Tuning a nanobody against a DinB family protein

The target is a bacterial DinB family protein: MNDRELFARFWQDEAPRFRRVLEALPEDQLDFRPHERSRSARELAWTIADVTSLLAKFLGTGEAHWELHAPPASLEGIVSAYERASQAVAQELAKADDGRWDGWTGRLLAQGELVWEAPFREMAWGYLFDLIHHRGQLSVYIRPMGGRVPAIYGPSGDFPTA

The starting binder is a nanobody: DVQLVESGGGLVQAGGSLRLSCAASGFTISSSSTYWGRQAPGKGREWVSGISPGTNNPAYASSVKGRFTISRDNAKNTLYLQMNNLKPEDTALYYCVKVDFPKGFFGDIEEVKHYWGQGTQVTVSS

Here is the predicted structure of the unmutated complex.
């Protein structure tokens, strides 16, 4: 199994886990922050959807242009944005080839400035690791928000059998 | 000290050509991420063209693709931008940038450091 195929397998496994965490958020608590300097649950949930969309654009062209967008007001809006982005990632992975994966340079731009540049395959894994990091941050918010933390890689205190 | 000094700007009529130079010192241009950016009056910064370290793999913004060519001369430690078929919308301050990426994971974007040249003005009259 080459690197592109391994990434695609892990994406297939991880994609429903992101949705599971998003869907576990209590809607009436989306503005919760654990600290005044922390992102709200809404902002962090939106980051997961938005970065997934950037991953799809990156996989398609080797570039992503990060633009500031206001988060959707509803949880349903955030989950729908994530689902569209996740489907776009799967579509781009189905079209990807080893020539691009192993030979291209990837770029991330923000506000007209280059903020990341690396081999395409390293950036693909970087996106996935960033998403998993944010999912972990968001999971910690769920119980203080009054929700139940879902099982991800095994049981949680709220779901002892996964 | 990292220094980037741009030159070659000027006034040119639409359809004309200019060649910009960026003389780099304090670092090796072939082993660094470097790019040309531009900023029109009252507008945000725009990434124009870059070349990857360790490869000779140029990239271009869609607005300049086919008209601009980036290159570097490793012996002179200099980045170039050949600009052909210039349009009035290409009018801007053009600057070169060195970017230092922190080691590690994609999520350290806030630790990315940019070193800016002073820029060279390009004005394209219609």
């Amino acid at each position: 199994m080459n690197d592109r195929e391994l990434f695609a397998r892990f994406w297939q496994d991880e994609a429903p886990r992101f949705r599971r965490v998003l869907e576990a958020l209590p809607e009436d608590q989306l503005d919760f922050r654990p600290h005044e300097r922390s992102r709200s649950a809404r902002e962090l949930a939106w980051t997961i959807a938005d970065v997934t969309s950037l991953l799809a654009k990156f996989l398609g062209t080797g570039e992503a242009h990060w633009e500031l967008h206001a988060p959707p007001a509803s949880l349903e809006g955030i989950v729908s944005a994530y689902e569209r982005a996740s489907q776009a990632v799967a579509q781009e992975l189905a079209k990807a080839d080893d020539g691009r994966w192993d030979g291209w340079t990837g770029r991330l731009l923000a506000q007209g400035e280059l903020v990341w540049e690396a081999p395409f395959r390293e950036m693909a894994w970087g996106y996935l690791f960033d998403l998993i990091h944010h999912r972990g941050q968001l999971s910690v918010y769920i119980r203080p928000m009054g929700g139940r933390v879902p099982a991800i890689y095994g049981p949680s205190g709220d779901f002892p059998t996964a | 000290d990292v220094q980037l000094v741009e030159s070659g700007g000027g006034l040119v009529q639409a359809g004309g050509s200019l060649r910009l130079s960026c003389a780099a010192s304090g670092f090796t241009i072939s082993s660094s991420s470097t790019y040309w950016g531009r900023q029109a009056p009252g507008k945000g910064r725009e990434w124009v063209s870059g070349i990857s370290p360790g490869t000779n793999n140029p990239a271009y913004a869609s607005s300049v693709k086919g008209r601009f060519t980036i290159s570097r001369d490793n012996a002179k430690n200099t980045l170039y931008l050949q600009m052909n078929n210039l349009k009035p919308e290409d009018t801007a301050l053009y600057y070169c940038v060195k970017v230092d990426f922190p080691k590690g994971f994609f999520g350290d974007i806030e630790e990315v450091k940019h070193y800016w040249g002073q820029g060279t003005q390009v004005t394209v009259s219609s």

Residues are numbered sequentially along each chain, not by an antibody scheme. All structures and effects on binding come from computation rather than experiment.

The nanobody sits against two target strands spanning R107 to E117. Its framework R45 forms a salt bridge with target E113, and its W47 rests on target R107 and L109. CDR3 follows the strand from target L114 to E117 and reaches a helix bearing G126, Y127 and D130. Each trial mutates the current lead, initially this design.

What does S33R+F101Q+F106I do? In CDR1, S33 hydrogen-bonds to target E117. In CDR3, F101 lies along target L114 to E117, and F106 against target L108 and the helix.

Prediction: The variant binds more tightly and becomes the current lead. R33 forms a salt bridge with target E117 and packs on L114, Q101 hydrogen-bonds to the E117 backbone, and I106 contacts target L108, W116 and Y127. Binder Y35 and Y95 gain hydrogen bonds to target E113. Better polar pairing may explain the gain, though no mutation is tested alone.

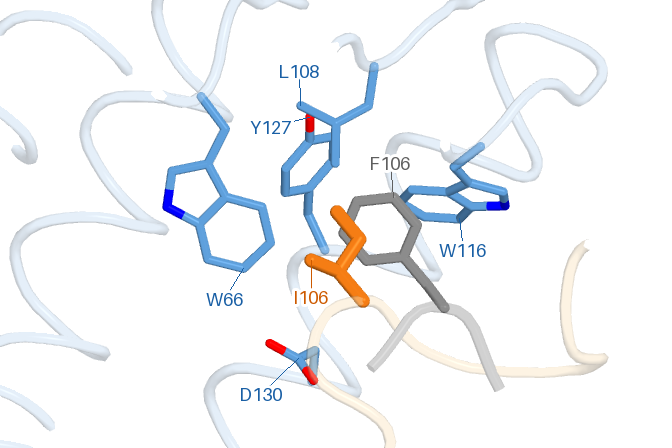
F106I beside target L108, W116 and Y127, with the old side chain gray, the new one orange and target residues blue. In every panel, a dashed line is a polar contact in that particular model; the text counts only contacts that most of the models share.

How does S52A+Q101P fare? S52 in CDR2 hydrogen-bonds to the target's E117, and Q101 to that residue's backbone.

Prediction: The modelled interface deteriorates sharply, leaving no reliable pose. Neither new side chain can hydrogen-bond, which may leave target E117 short of partners.

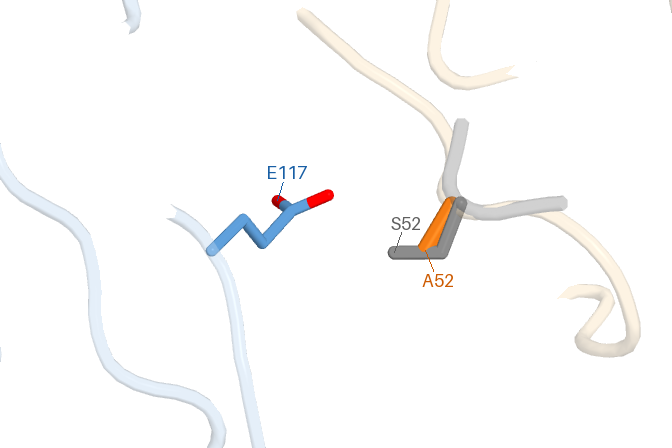
S52A near target E117.

What about Q101K+G107K+V112Y, all in CDR3? Q101 packs on target W116 and bonds to the E117 backbone, while G107 and V112 only graze target D130 and V115, respectively.

Prediction: Binding is greatly diminished, and no convincing complex emerges. Lost glutamine bonding or added bulk could be responsible.

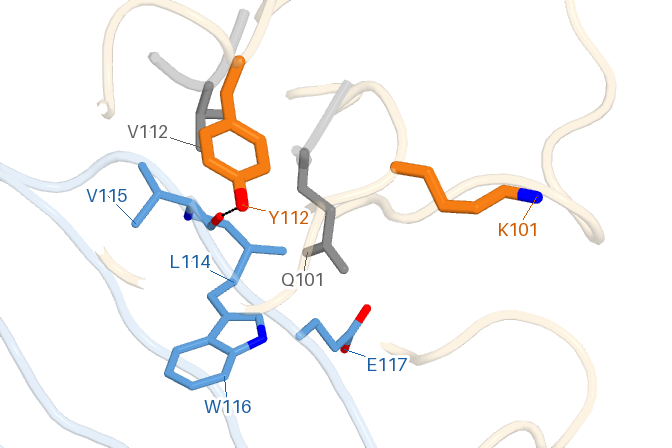
V112Y and Q101K beside target L114 to E117.

Is R33K+H114I tolerated? R33 pairs with target E117, and H114 in CDR3 hydrogen-bonds to the backbone of target L114.

Prediction: The pair is strongly deleterious, with no dependable binding mode. Lysine keeps the charge but lacks arginine's broad bonding group, and isoleucine's side chain cannot hydrogen-bond. Either loss might loosen the hold on the strand.

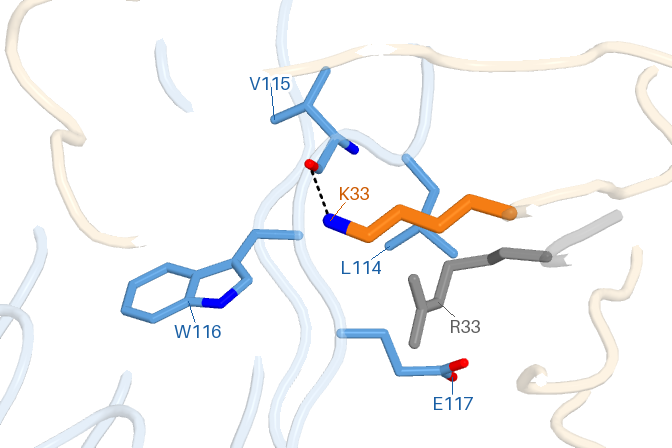
R33K with target L114 to E117.

What follows from G104N+F105G+V112R in CDR3? F105 packs on target G126 and F129, while G104 skims target W116 and V112 skims target V115.

Prediction: Affinity is far lower, and the binder's placement is uncertain. Shifting a glycine along the loop may alter its shape, although the new arginine could also be at fault.

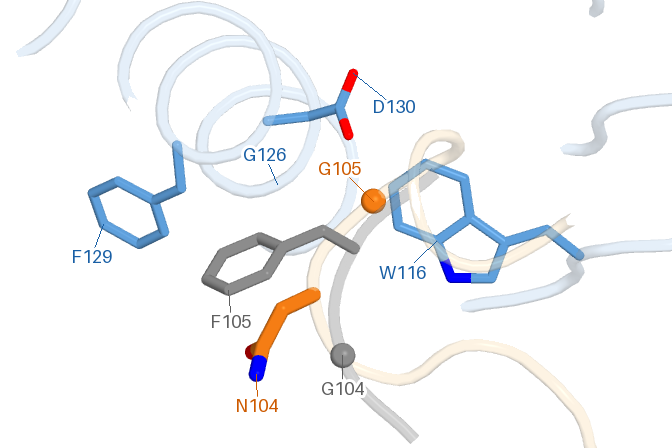
F105G and G104N near target W116, G126 and F129.

Does N57R+V97S matter? N57 in CDR2 has no persistent target contact, and V97, at the base of CDR3, only brushes target E113.

Prediction: The variant binds far more weakly, without a credible pose. The old contacts do not explain this.

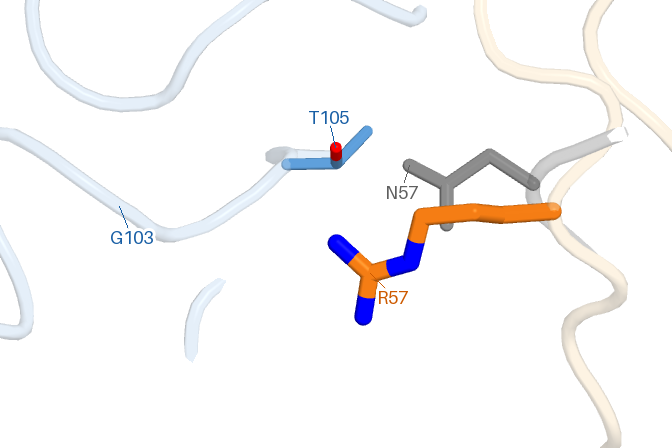
N57R near target G103 and T105.

What happens with G104E+G107K? These CDR3 glycines lie just within reach of target W116 and D130, respectively.

Prediction: The modelled interface deteriorates. K107 forms a salt bridge with target D130 and packs on L108 and W116, while E104 finds no steady partner. Binder F105 loses target G126, and I106 loses target W116, suggesting that the loop rearranges at a cost the salt bridge cannot repay.

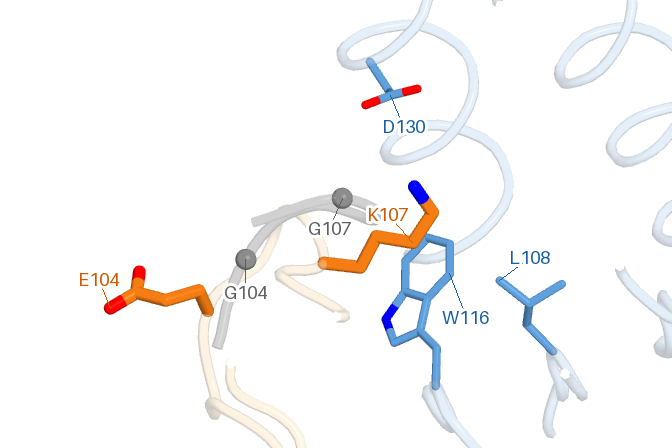
G107K and G104E with target L108, W116 and D130.

Where does S52L+A59S+I106E lead? S52 bonds to target E117, A59 in CDR2 grazes target R107, and I106 nestles against target L108, W116 and Y127.

Prediction: Affinity is lower. L52 packs on target T105 and E117, and S59 hydrogen-bonds to target R107. E106, however, leaves the hydrophobic patch and only skirts target D130, H133 and H134. An acid probably suits this greasy spot, bordered by an aspartate, poorly.

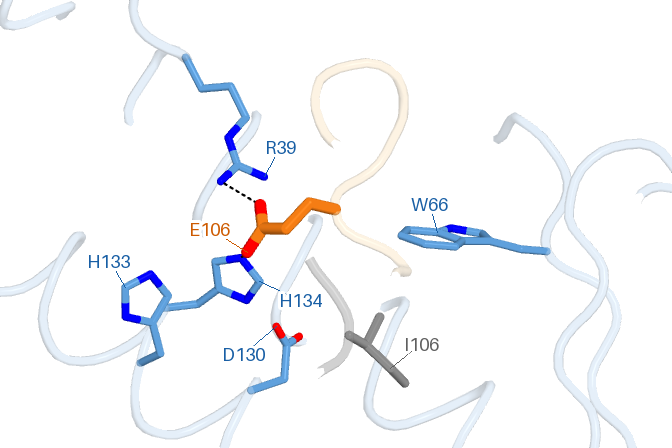
I106E near target D130, H133 and H134.

How about S52T+F105Q+I106V? S52 bonds to target E117, F105 leans on target G126 and F129, and I106 covers the hydrophobic patch.

Prediction: These mutations greatly diminish binding, and no trustworthy pose results. Two are conservative, but thinning the nonpolar surface at 105 and 106 together may be too much.

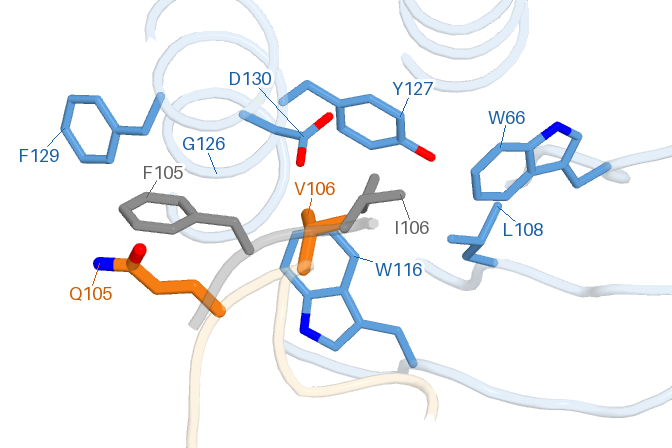
I106V and F105Q among target L108, W116, G126, Y127 and F129.

What is the effect of Y35T+G107A? Y35, by CDR1, hydrogen-bonds to target E113 and packs on L114, while G107 is marginally in contact with target D130.

Prediction: The pair is severely deleterious, leaving the complex ill defined. Threonine is probably too short to replace tyrosine's contacts, and alanine may restrict the loop.

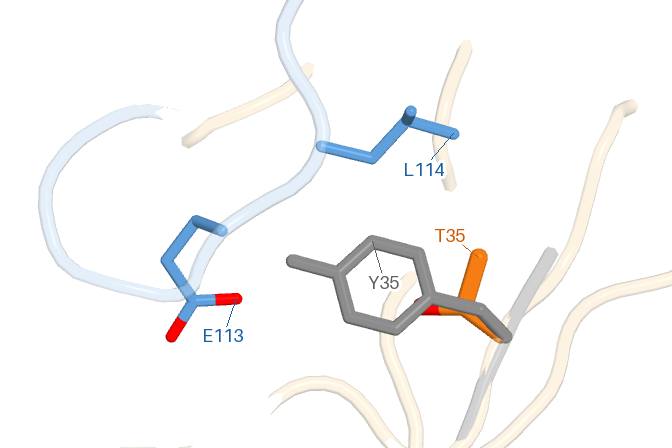
Y35T beside target E113 and L114.

And Y35R+F105Y? Y35 engages target E113 and L114, and F105 rests on the target helix at G126 and F129.

Prediction: Binding is much weaker, with no well-supported pose. Arginine could in principle pair with target E113, but may miss the tyrosine ring's fit. The hydroxyl added at 105 could also contribute.

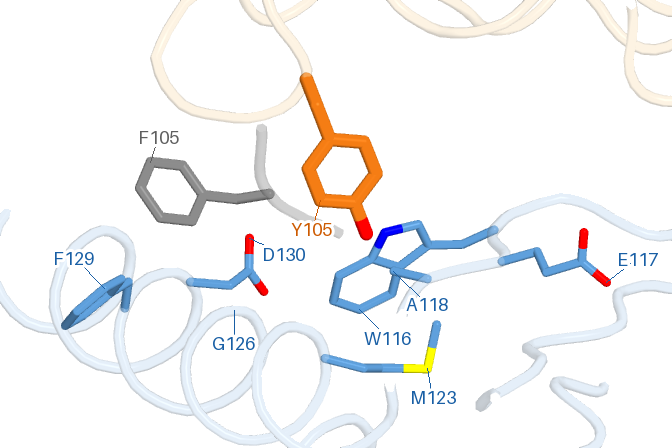
F105Y near target G126, F129 and D130.

What comes of G104F+F105I+I106D? G104 grazes target W116, F105 meets the helix, and I106 packs on target L108, W116 and Y127.

Prediction: Affinity falls steeply, and the model cannot place the binder with confidence. As with I106E, an acid at the hydrophobic patch is a plausible cause, though its neighbours change too.

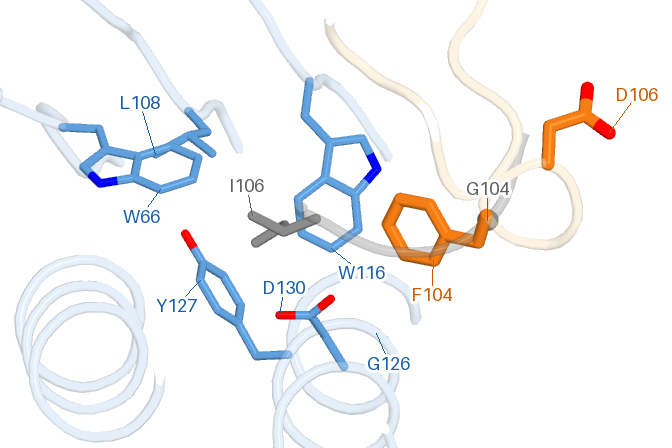
I106D and G104F with target L108, W116, Y127 and D130.

What does N57Q+F105S bring? N57 has no lasting partner, whereas F105 packs on target G126 and F129.

Prediction: The change is about neutral, and the current lead stays. Q57 remains unengaged and S105 only skims target W116 and G126, but I106 gains target V51 and D130, perhaps compensating. The ring at 105 seems dispensable here, so its loss alone is unlikely to explain the earlier setbacks.

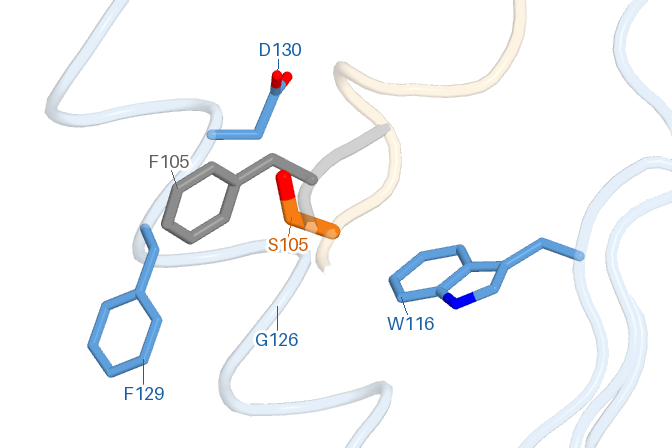
F105S near target W116, G126 and F129.

How does G107T+I109Y compare? In CDR3, G107 brushes target D130, and I109 has no stable contact in the current lead.

Prediction: The variant binds more weakly. T107 hydrogen-bonds to target W116, and Y109 packs on target W66 and V115. Yet binder Y35 and Y95 lose their hydrogen bonds to target E113, and F105 leaves target G126. The new contacts apparently displace more valuable ones.

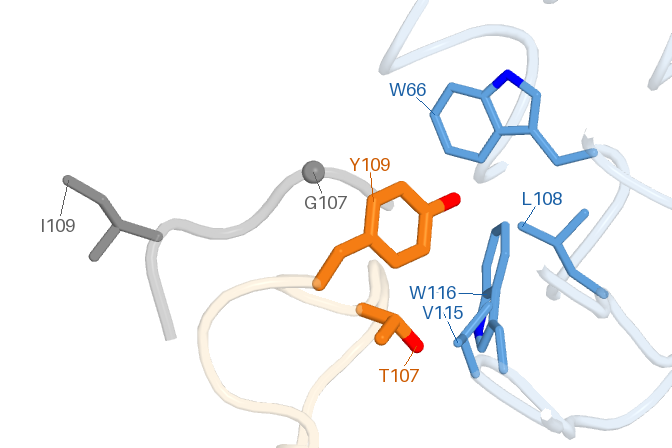
I109Y and G107T with target W66, V115 and W116.

What about G104Y+I106P? G104 lightly touches target W116, and I106 packs on target L108, W116 and Y127.

Prediction: The pair boosts binding and becomes the current lead. Y104 still only grazes target W116, while P106 keeps L108 and W116. Binder F105 trades target G126 and F129 for V51 and W66, and Q101 adds packing on target E117. Replacing glycine and introducing proline may stiffen the loop in a shape that seats F105 better.

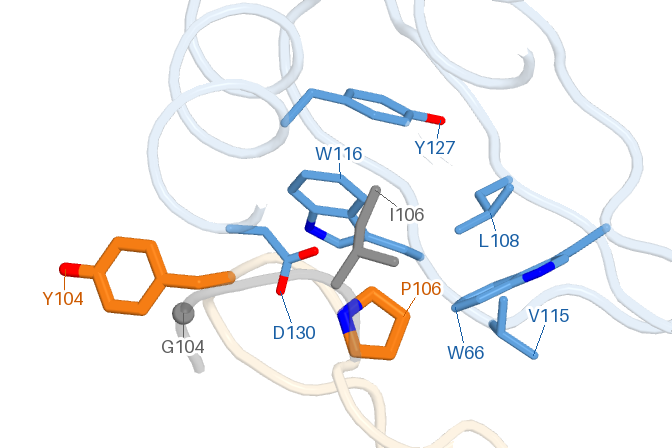
I106P and G104Y with target L108, W116 and Y127.

What does Y35F+P102L do? Y35 now hydrogen-bonds to target E113 and the L114 backbone, and P102 in CDR3 skims target V115 and W116.

Prediction: The modelled interface deteriorates drastically, with no reliable pose. Phenylalanine keeps the ring but lacks the bonding hydroxyl, a likely loss, although removing proline may also unsettle CDR3.

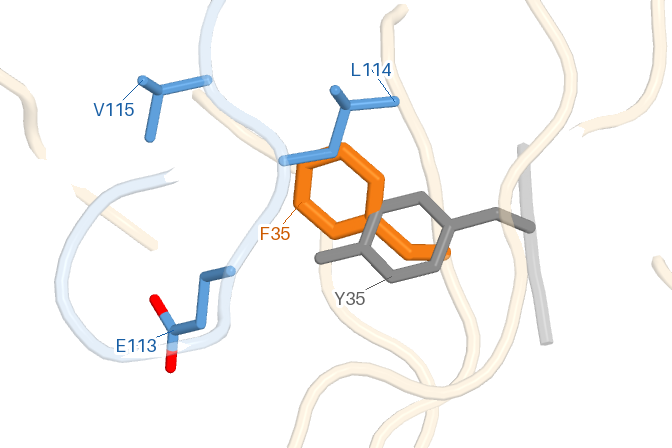
Y35F beside target E113, L114 and V115.

The best design carries S33R+F101Q+G104Y+F106P relative to the start. It is predicted to bind far more tightly, with moderate confidence in its modelled interface.

Its sequence is: DVQLVESGGGLVQAGGSLRLSCAASGFTISSSRTYWGRQAPGKGREWVSGISPGTNNPAYASSVKGRFTISRDNAKNTLYLQMNNLKPEDTALYYCVKVDQPKYFPGDIEEVKHYWGQGTQVTVSS

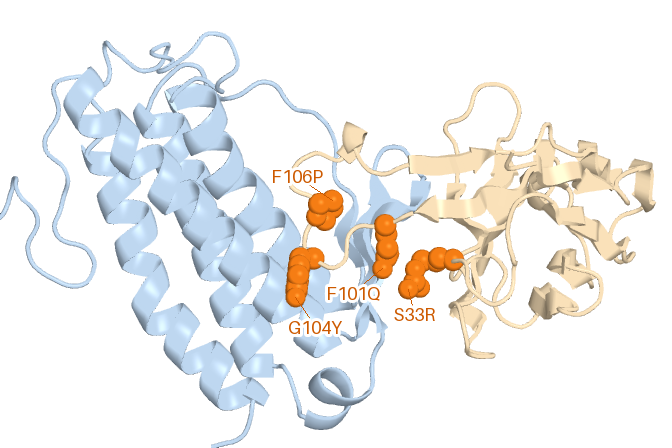
The final complex, with the target pale blue, the binder pale orange and side chains differing from the start as orange spheres.

The predictions favor a binder that supplies polar partners along the target's E113 to E117 strand. Arginine at 33 and glutamine at 101 engage target E117. Binder Y35, R45, Y95 and W116 surround target E113, while Y35 and H114 bond to the target's L114 backbone. Binder W47 holds the neighbouring strand and turn.

They also favor nonpolar side chains on the target's hydrophobic patch: proline at 106, tested together with tyrosine at 104, against target L108 and W116, and phenylalanine at 105 reaching target V51, W66 and Y127.

The predictions disfavor acids at 106, replacing Y35 or G107, and gaining contacts at the expense of the bonds to target E113. Because every trial combines mutations, these preferences for individual positions remain inferences.